User: The target is a VOC family protein from an unclassified Bdellovibrio: MFNWVELAANDISRAMTFYEKSFDLKFKLEEMGPLKLAFFPSGNMKEYGASGALVKGPGYKPSHDGTLPYIPVQDIEAALRKVSDNGGKILSGKKSIGQYGNIGIFEDTEGNRVGLHSM

The starting binder is an antibody Fv: VH: QVQLQESGPGLVKPSETLSLTCTVSGGSDEFYVFSWIRQPPGKGLEWIGYILSIGSAGYNPSLKSRVTISVDTAKNQFSLNLNSVTAADTAVYYCARESLILEEEDNAIYYTIVWGQGTPVTVSS VL: DIVMTQSPLSLPVTPGEPASMSCRSSQSLLDSNGNNFLDWYLQKPGQSPQLLIYLGSKRASGVSDRFSGSGSGTNFTLKISRVEAEDVGVYYCMQKLKPPETFGPGTKVDIK

Folding the sequences together gives this model.
């Protein structure tokens, strides 16, 4: 489990647009030294103190490697349609994990692997 | 390799709160479920509840009014609090961590689970 | 709650011979993807439970291929192709399709 999630972005404007349109979010872009960060709104991830950002800068390269962050949604299939409509790729459609709900996996416009979870 | 260790008092007085901690070491899986399970002396296993890596928790309805499971990610720990205990809560308490791995190529779900060694708890005056 | 039952409750075995035990659930354990959310555990004397089979038929990592799970819906079978002395303990089936997770009463396997 992690308290802070970072998703690398090659084109931070493109990444911001993708997530804003796919998940009805608004980012605030900030600079911290050589880095540009677009912070996820804290509401959906706040229960565990978790936060996150899109990050452009030295040392940040999009990949399928590393920790797979999950975004809670109400409807995985609807979320995957929005992901696909806004330039992402569906890697795994809705799959049941029993009493723990359902998951799906997509690749964002930057090449990061991201999960979805619903009950 | 993931390892789990329960810790907490082995003796709790009736009406007090049982508090247990499970320390997790190792592991970097995609989706985690942290669970508590108990086994009364000479009896079978009873699921207490779970908490998901993404925050959702679920509890056995028979215990729901008295139980809380929480995670401290900074310490790699998850905890059980069980309020208002009675002799019926005497058991060995196990923590467990379930991991789901989704293989991209065949789209198959693989499960692994690791249990702690168990910690006996006696509720007695 | 989904009620799990197991038979036999006591299973004396002879090393080198096959063994079989069954588990039934009060509701189907198939989900919408066709997976059976049924696990088999072995609890050896003095130890915590260890996973043998998940999703009805998949063998857990590190578990001997002498163990196999089969069945679907409400009826499940665990087989040991050749019993060894280390197989002594209580075998539990467990469902995790719907909360609360529920365990069967166990099948106690002992050497004759």
């Amino acid at each position: 489990m992690f308290n802070w999630v970072e998703l690398a972005a090659n084109d931070i404007s493109r990444a911001m647009t993708f997530y804003e349109k796919s998940f009805d979010l608004k980012f605030k872009l900030e600079e911290m030294g050589p880095l540009k960060l677009a912070f996820f709104p804290s509401g959906n991830m706040k229960e565990y103190g978790a936060s996150g950002a899109l990050v452009k800068g030295p040392g940040y390269k999009p990949s399928h490697d590393g920790t797979l962050p999950y975004i809670p949604v109400q409807d995985i299939e609807a979320a995957l349609r929005k992901v696909s409509d806004n330039g992402g790729k569906i890697l795994s459609g809705k799959k049941s994990i029993g009493q723990y709900g359902n998951i799906g996996i997509f690749e964002d416009t930057e090449g990061n692997r991201v999960g979805l979870h619903s009950m | 390799q993931v390892q789990l260790q329960e810790s907490g008092p082995g003796l709790v007085k009736p009406s007090e709160t049982l508090s247990l901690t499970c320390t997790v070491s190792g592991g970097s899986d995609e989706f985690y479920v942290f669970s508590w399970i108990r086994q009364p002396p000479g009896k079978g296993l009873e699921w207490i509840g779970y908490i998901l890596s993404i925050g959702s928790a679920g509890y056995n309805p028979s215990l729901k009014s008295r139980v809380t499971i929480s995670v401290d990610t900074a310490k790699n720990q998850f905890s059980l609090n069980l309020n208002s205990v009675t002799a019926a809560d005497t058991a060995v308490y196990y923590c467990a961590r379930e991991s789901l791995i989704l293989e991209e190529e065949d789209n198959a779900i693989y499960y692994t689970i690791v249990w702690g060694q168990g910690t006996p708890v006696t509720v007695s005056s | 709650d989904i009620v799990m039952t197991q038979s036999p409750l006591s299973l004396p075995v002879t090393p080198g011979e096959p063994a079989s035990m069954s588990c039934r659930s009060s509701q189907s354990l198939l989900d919408s993807n066709g997976n059976n959310f049924l696990d088999w555990y072995l609890q050896k004397p003095g130890q915590s439970p260890q996973l043998l089979i998940y999703l009805g038929s998949k063998r857990a990592s590190g578990v001997s291929d002498r163990f196999s799970g089969s069945g679907s819906g409400t009826n499940f079978t665990l087989k040991i192709s050749r019993v060894e002395a280390e197989d002594v303990g209580v075998y539990y089936c467990m469902q995790k399709l719907k909360p609360p997770e529920t365990f069967g009463p166990g099948t106690k396997v002992d050497i004759k």

Where do they meet?

Advisor: The site centres on target K95 to Y100, which both antibody chains contact. VH also reaches target H64 and R113 through CDR-H3, and H117 and M119 through CDR-H2. Numbering runs sequentially along each chain, not by an antibody scheme. All structures and binding changes here are computed rather than measured.

User: The first step is VL E101→L. What happens?

Advisor: This CDR-L3 glutamate hydrogen-bonds to target Q99 and Y100. With leucine, computed binding stays about level, so the starting design remains the baseline. Leucine rests against Q99 without either bond, suggesting that those bonds bring little net benefit.

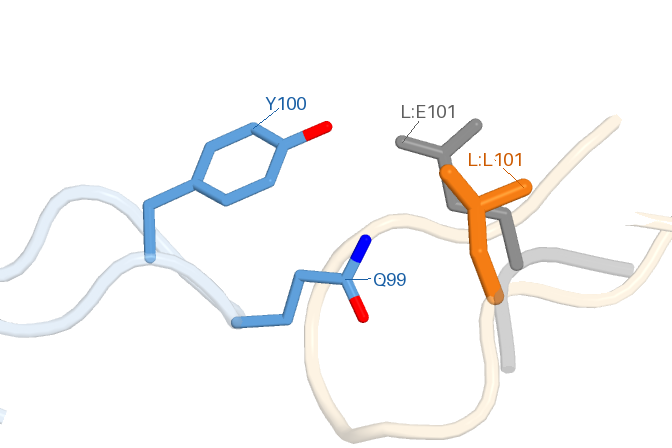
VL E101→L beside target Q99 and Y100, with the old side chain gray, the new one orange and target residues blue. Here and below, any dashes link polar atoms that lie close in one sampled model; the text counts only contacts that most of the models share.

User: What about VH L52→Y?

Advisor: The leucine, in CDR-H2, lies against target Y100. Computed binding goes down, and leucine stays. The tyrosine cannot be placed reliably, so crowding by its larger ring is only a guess.

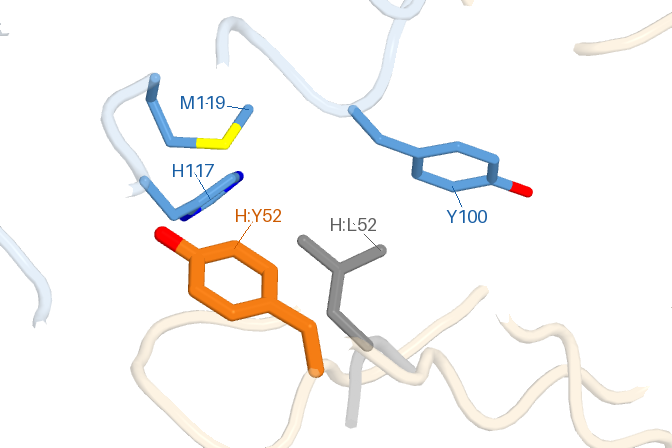
VH L52→Y with target Y100, H117 and M119.

User: And VL E101→S?

Advisor: This again replaces the glutamate bonded to target Q99 and Y100. Computed binding goes up, and serine enters the baseline. It hydrogen-bonds to Q99, while VH E104 gains contact with target H64. Since leucine also removes the charge without helping, a small polar side chain probably suits this spot.

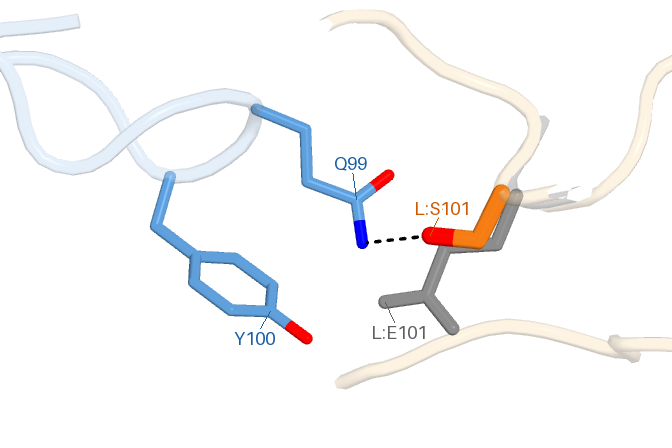
VL E101→S with target Q99 and Y100.

User: What does VL F37→S do?

Advisor: The CDR-L1 phenylalanine covers target I97 and G98. Computed binding hardly moves, and the baseline stands. Serine makes no lasting target contact, and neighbouring contacts shift both ways around target S96. They do not clearly explain why losing the ring is tolerated.

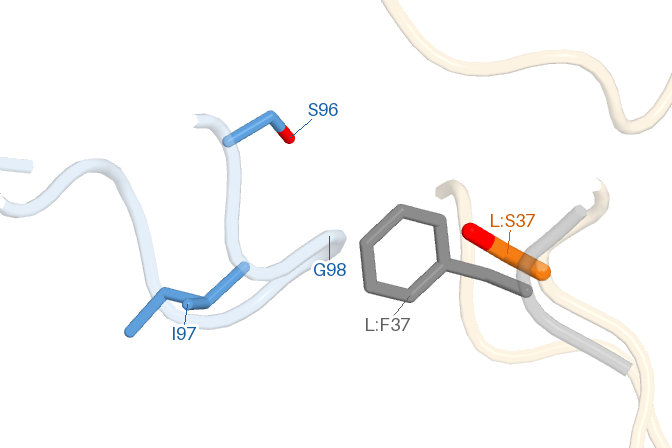
VL F37→S with target S96, I97 and G98.

User: Next is VH S35→A + VL S101→V.

Advisor: VH S35, in CDR-H1, grazes target Y100, and VL S101 hydrogen-bonds to target Q99. The pair sends computed binding down, so both serines stay. Alanine has no stable contact, and valine only brushes Q99. Losing the hydrogen bond may matter, but either substitution could be responsible.

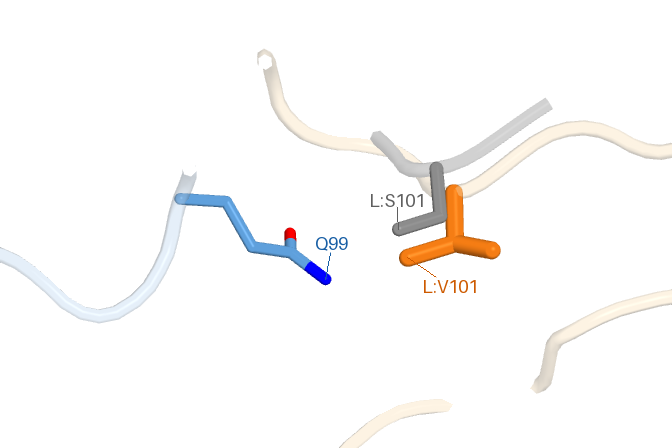
VL S101→V with target Q99.

User: How does VH A108→V fare?

Advisor: This CDR-H3 alanine has no persistent contact with the target. Computed binding is essentially unchanged, and alanine is retained. Valine makes none either, so its extra carbons probably find nothing to cover.

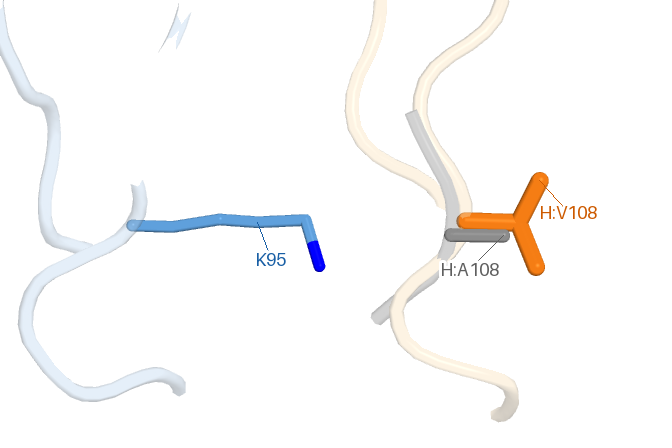
VH A108→V with target K95.

User: And VH S56→I?

Advisor: The serine, in CDR-H2, just reaches target M119. Computed binding holds steady, as does the baseline. Isoleucine sits more fully against the methionine, a reasonable hydrophobic pairing, but perhaps one too exposed at the end of the target chain to add much.

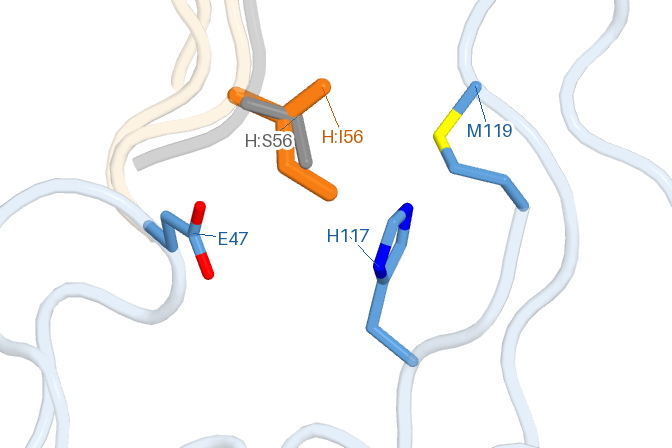
VH S56→I with target E47, H117 and M119.

User: What comes of VH Y50→W + VH L52→V?

Advisor: Both CDR-H2 residues press on target Y100. There is little change in computed binding, and neither substitution is kept. Tryptophan spans target Q99, Y100 and M119, while valine leaves Y100 and skims target H117. A gain from the larger ring may offset a loss from the shorter side chain.

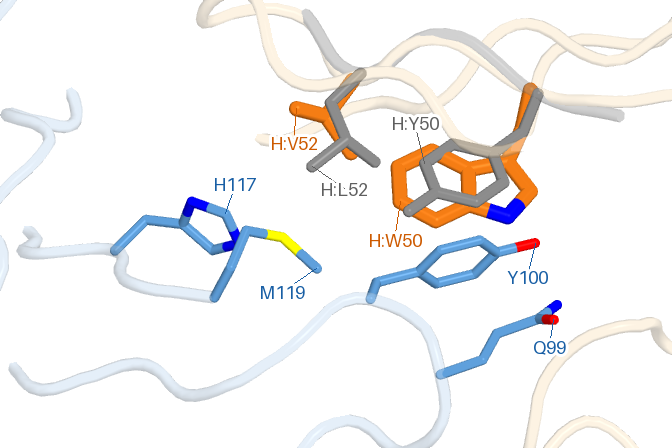
VH Y50→W + VH L52→V with target Q99, Y100, H117 and M119.

User: The next step is VH Y32→L + VH I54→T.

Advisor: VH Y32, in CDR-H1, leans on target F2, and VH I54, in CDR-H2, on target H117. Computed binding goes up, and both substitutions join the baseline. Leucine has no settled target contact, whereas threonine stays against H117 and adds a hydrogen bond. Pairing a hydroxyl with the polar histidine ring plausibly helps, though neither substitution is tested alone.

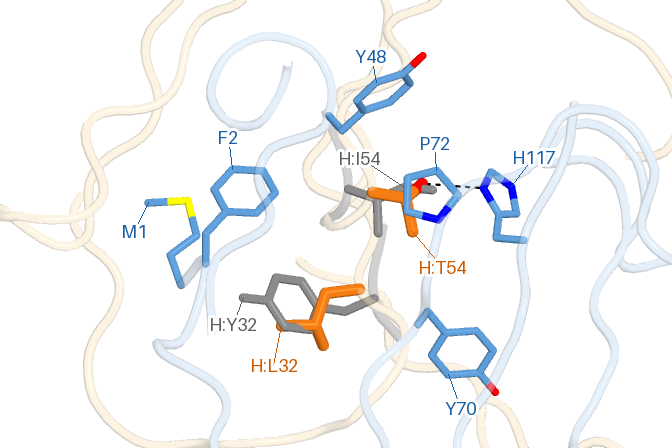
VH Y32→L + VH I54→T with target residues including F2, Y70, P72 and H117.

User: What about VH Y50→F + VL P99→I?

Advisor: The tyrosine contacts target Y100, and the CDR-L3 proline contacts target Q99. With this pair computed binding goes up, making it the new baseline. Phenylalanine meets both Q99 and Y100, and isoleucine maintains the Q99 contact. The two may form a closer-fitting nonpolar surface, but their contributions cannot be separated here.

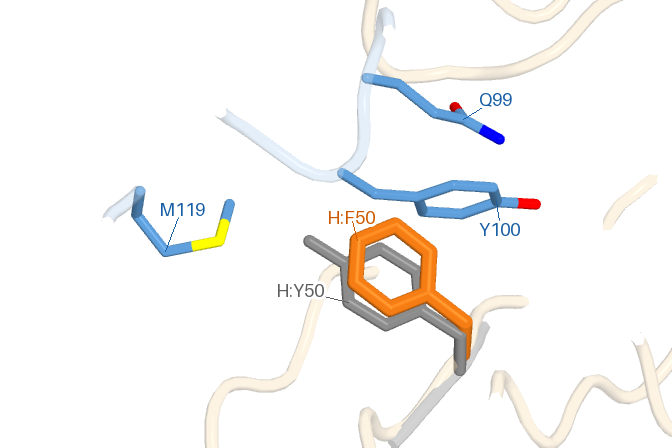
VH Y50→F with target Q99, Y100 and M119.

User: And VH L52→D + VH S56→E?

Advisor: The leucine lies against target Y100, and the serine now rests on target M119. Computed binding goes down, so the pair is dropped. Aspartate leaves Y100 and only grazes target H117, glutamate stays on M119, and VH F50 loses contact with target Q99. Placing two charges by largely nonpolar side chains is probably costly, though the share of each is unknown.

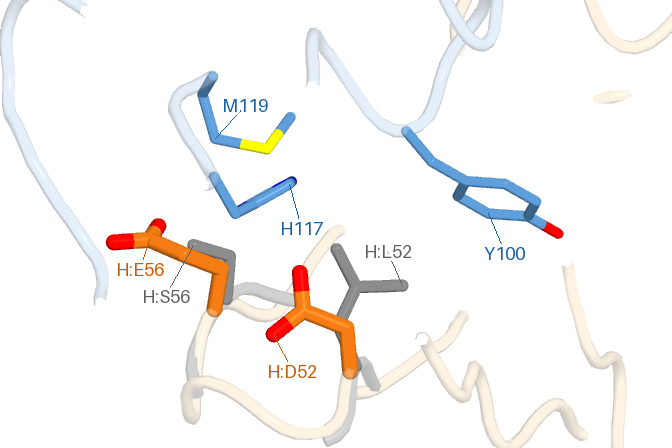
VH L52→D + VH S56→E with target Y100, H117 and M119.

User: What happens with VH F50→Y + VL F37→W?

Advisor: VH F50 touches target Q99 and Y100, while VL F37 covers target I97 and G98. Computed binding comes out about the same, leaving the baseline in place. Tyrosine adds a hydrogen bond to the Q99 backbone and tryptophan extends to Y100, but VL I99 loses its contact with Q99. These changes may cancel.

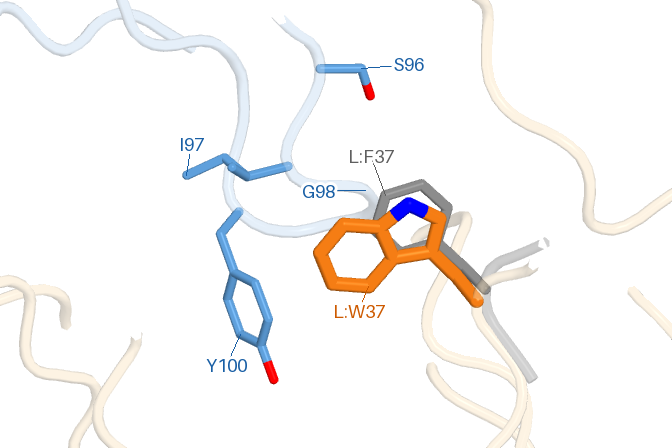
VL F37→W with target S96, I97, G98 and Y100.

User: How about VH E104→P + VL F37→W?

Advisor: The CDR-H3 glutamate hydrogen-bonds to target H64 and lies against target R113, and the phenylalanine sits on target I97 and G98. No clear shift in computed binding follows, and the pair is not adopted. Proline contacts target I105 instead, tryptophan keeps I97 and G98, and VH L102 loses a backbone hydrogen bond to R113. New nonpolar contact may compensate for the lost bonds.

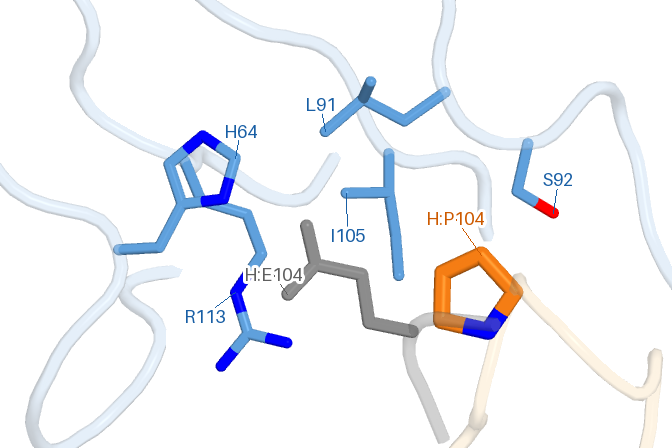
VH E104→P with target H64, L91, S92, I105 and R113.

User: And VH E104→P + VL S32→V?

Advisor: The glutamate engages target H64 and R113 as before, while the CDR-L1 serine has no regular target partner. Computed binding again stays level, and the baseline is unchanged. Proline meets target L91 and I105, valine brushes target S96, and the same VH L102 bond disappears. This looks like another even trade of polar for nonpolar contact.

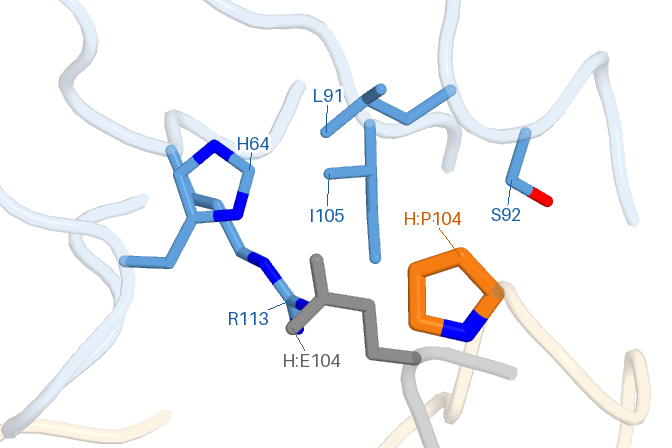
VH E104→P with target H64, L91, S92, I105 and R113.

User: What does VL F37→W do alone?

Advisor: It replaces the ring on target I97 and G98. Computed binding is much the same, so phenylalanine stays. Tryptophan covers the same residues, while VH L100 moves into contact with target Y100 and VH E98 no longer rests against it. With serine also tolerated, size seems to matter little here.

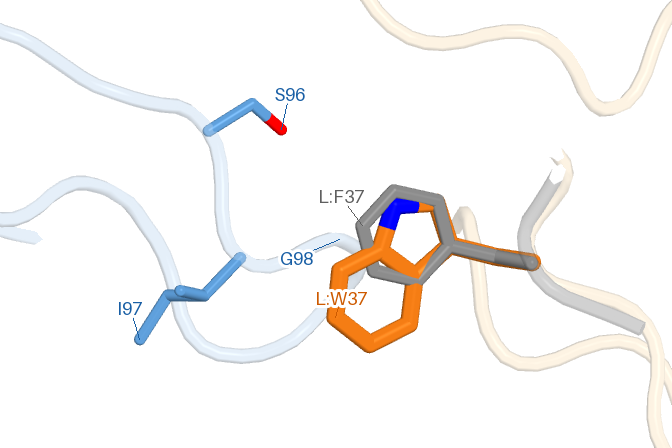
VL F37→W with target S96, I97 and G98.

User: Which design is best overall?

Advisor: It carries VH Y32→L + VH Y50→F + VH I54→T + VL P99→I + VL E101→S: VH: QVQLQESGPGLVKPSETLSLTCTVSGGSDEFLVFSWIRQPPGKGLEWIGFILSTGSAGYNPSLKSRVTISVDTAKNQFSLNLNSVTAADTAVYYCARESLILEEEDNAIYYTIVWGQGTPVTVSS VL: DIVMTQSPLSLPVTPGEPASMSCRSSQSLLDSNGNNFLDWYLQKPGQSPQLLIYLGSKRASGVSDRFSGSGSGTNFTLKISRVEAEDVGVYYCMQKLKIPSTFGPGTKVDIK

Its computed binding is far above that of the start, and its interface is predicted with moderate confidence.

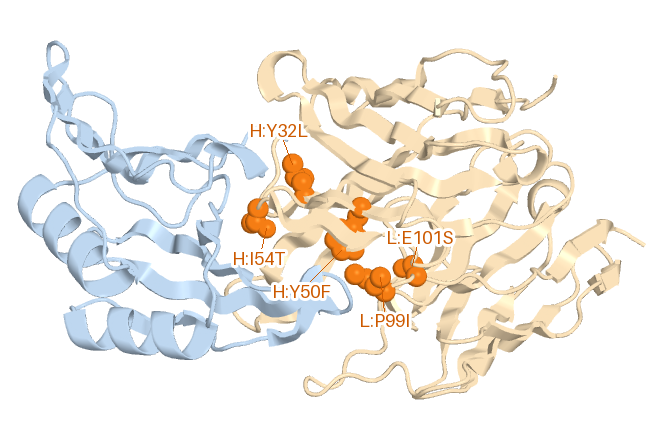
The whole final complex, with the target pale blue, the binder pale orange and side chains that differ from the start as orange spheres.

User: So what does this target want from a binder?

Advisor: The predictions favor a close fit around target Q99 and Y100. VH V33, F50 and L52 and VL I99 supply nonpolar surfaces, VH E98 hydrogen-bonds to Y100, and VL K96 and L97 pair with the Q99 backbone. The one gain traced to a single substitution is small, polar serine at VL 101.

Other preferences come as pairs: phenylalanine at VH 50 with isoleucine at VL 99, and a threonine at VH 54, bonded to target H117, with leucine at VH 32. Hydrophobic VH F31, L100, L102 and I109 cover the patch around target K95 and I97, although no step varies them.

The predictions argue against tyrosine at VH 52, acids at VH 52 and 56 together, and making both VH 35 and VL 101 nonpolar. Extra bulk at VH 56, VH 108 or VL 37 brings no clear computed gain.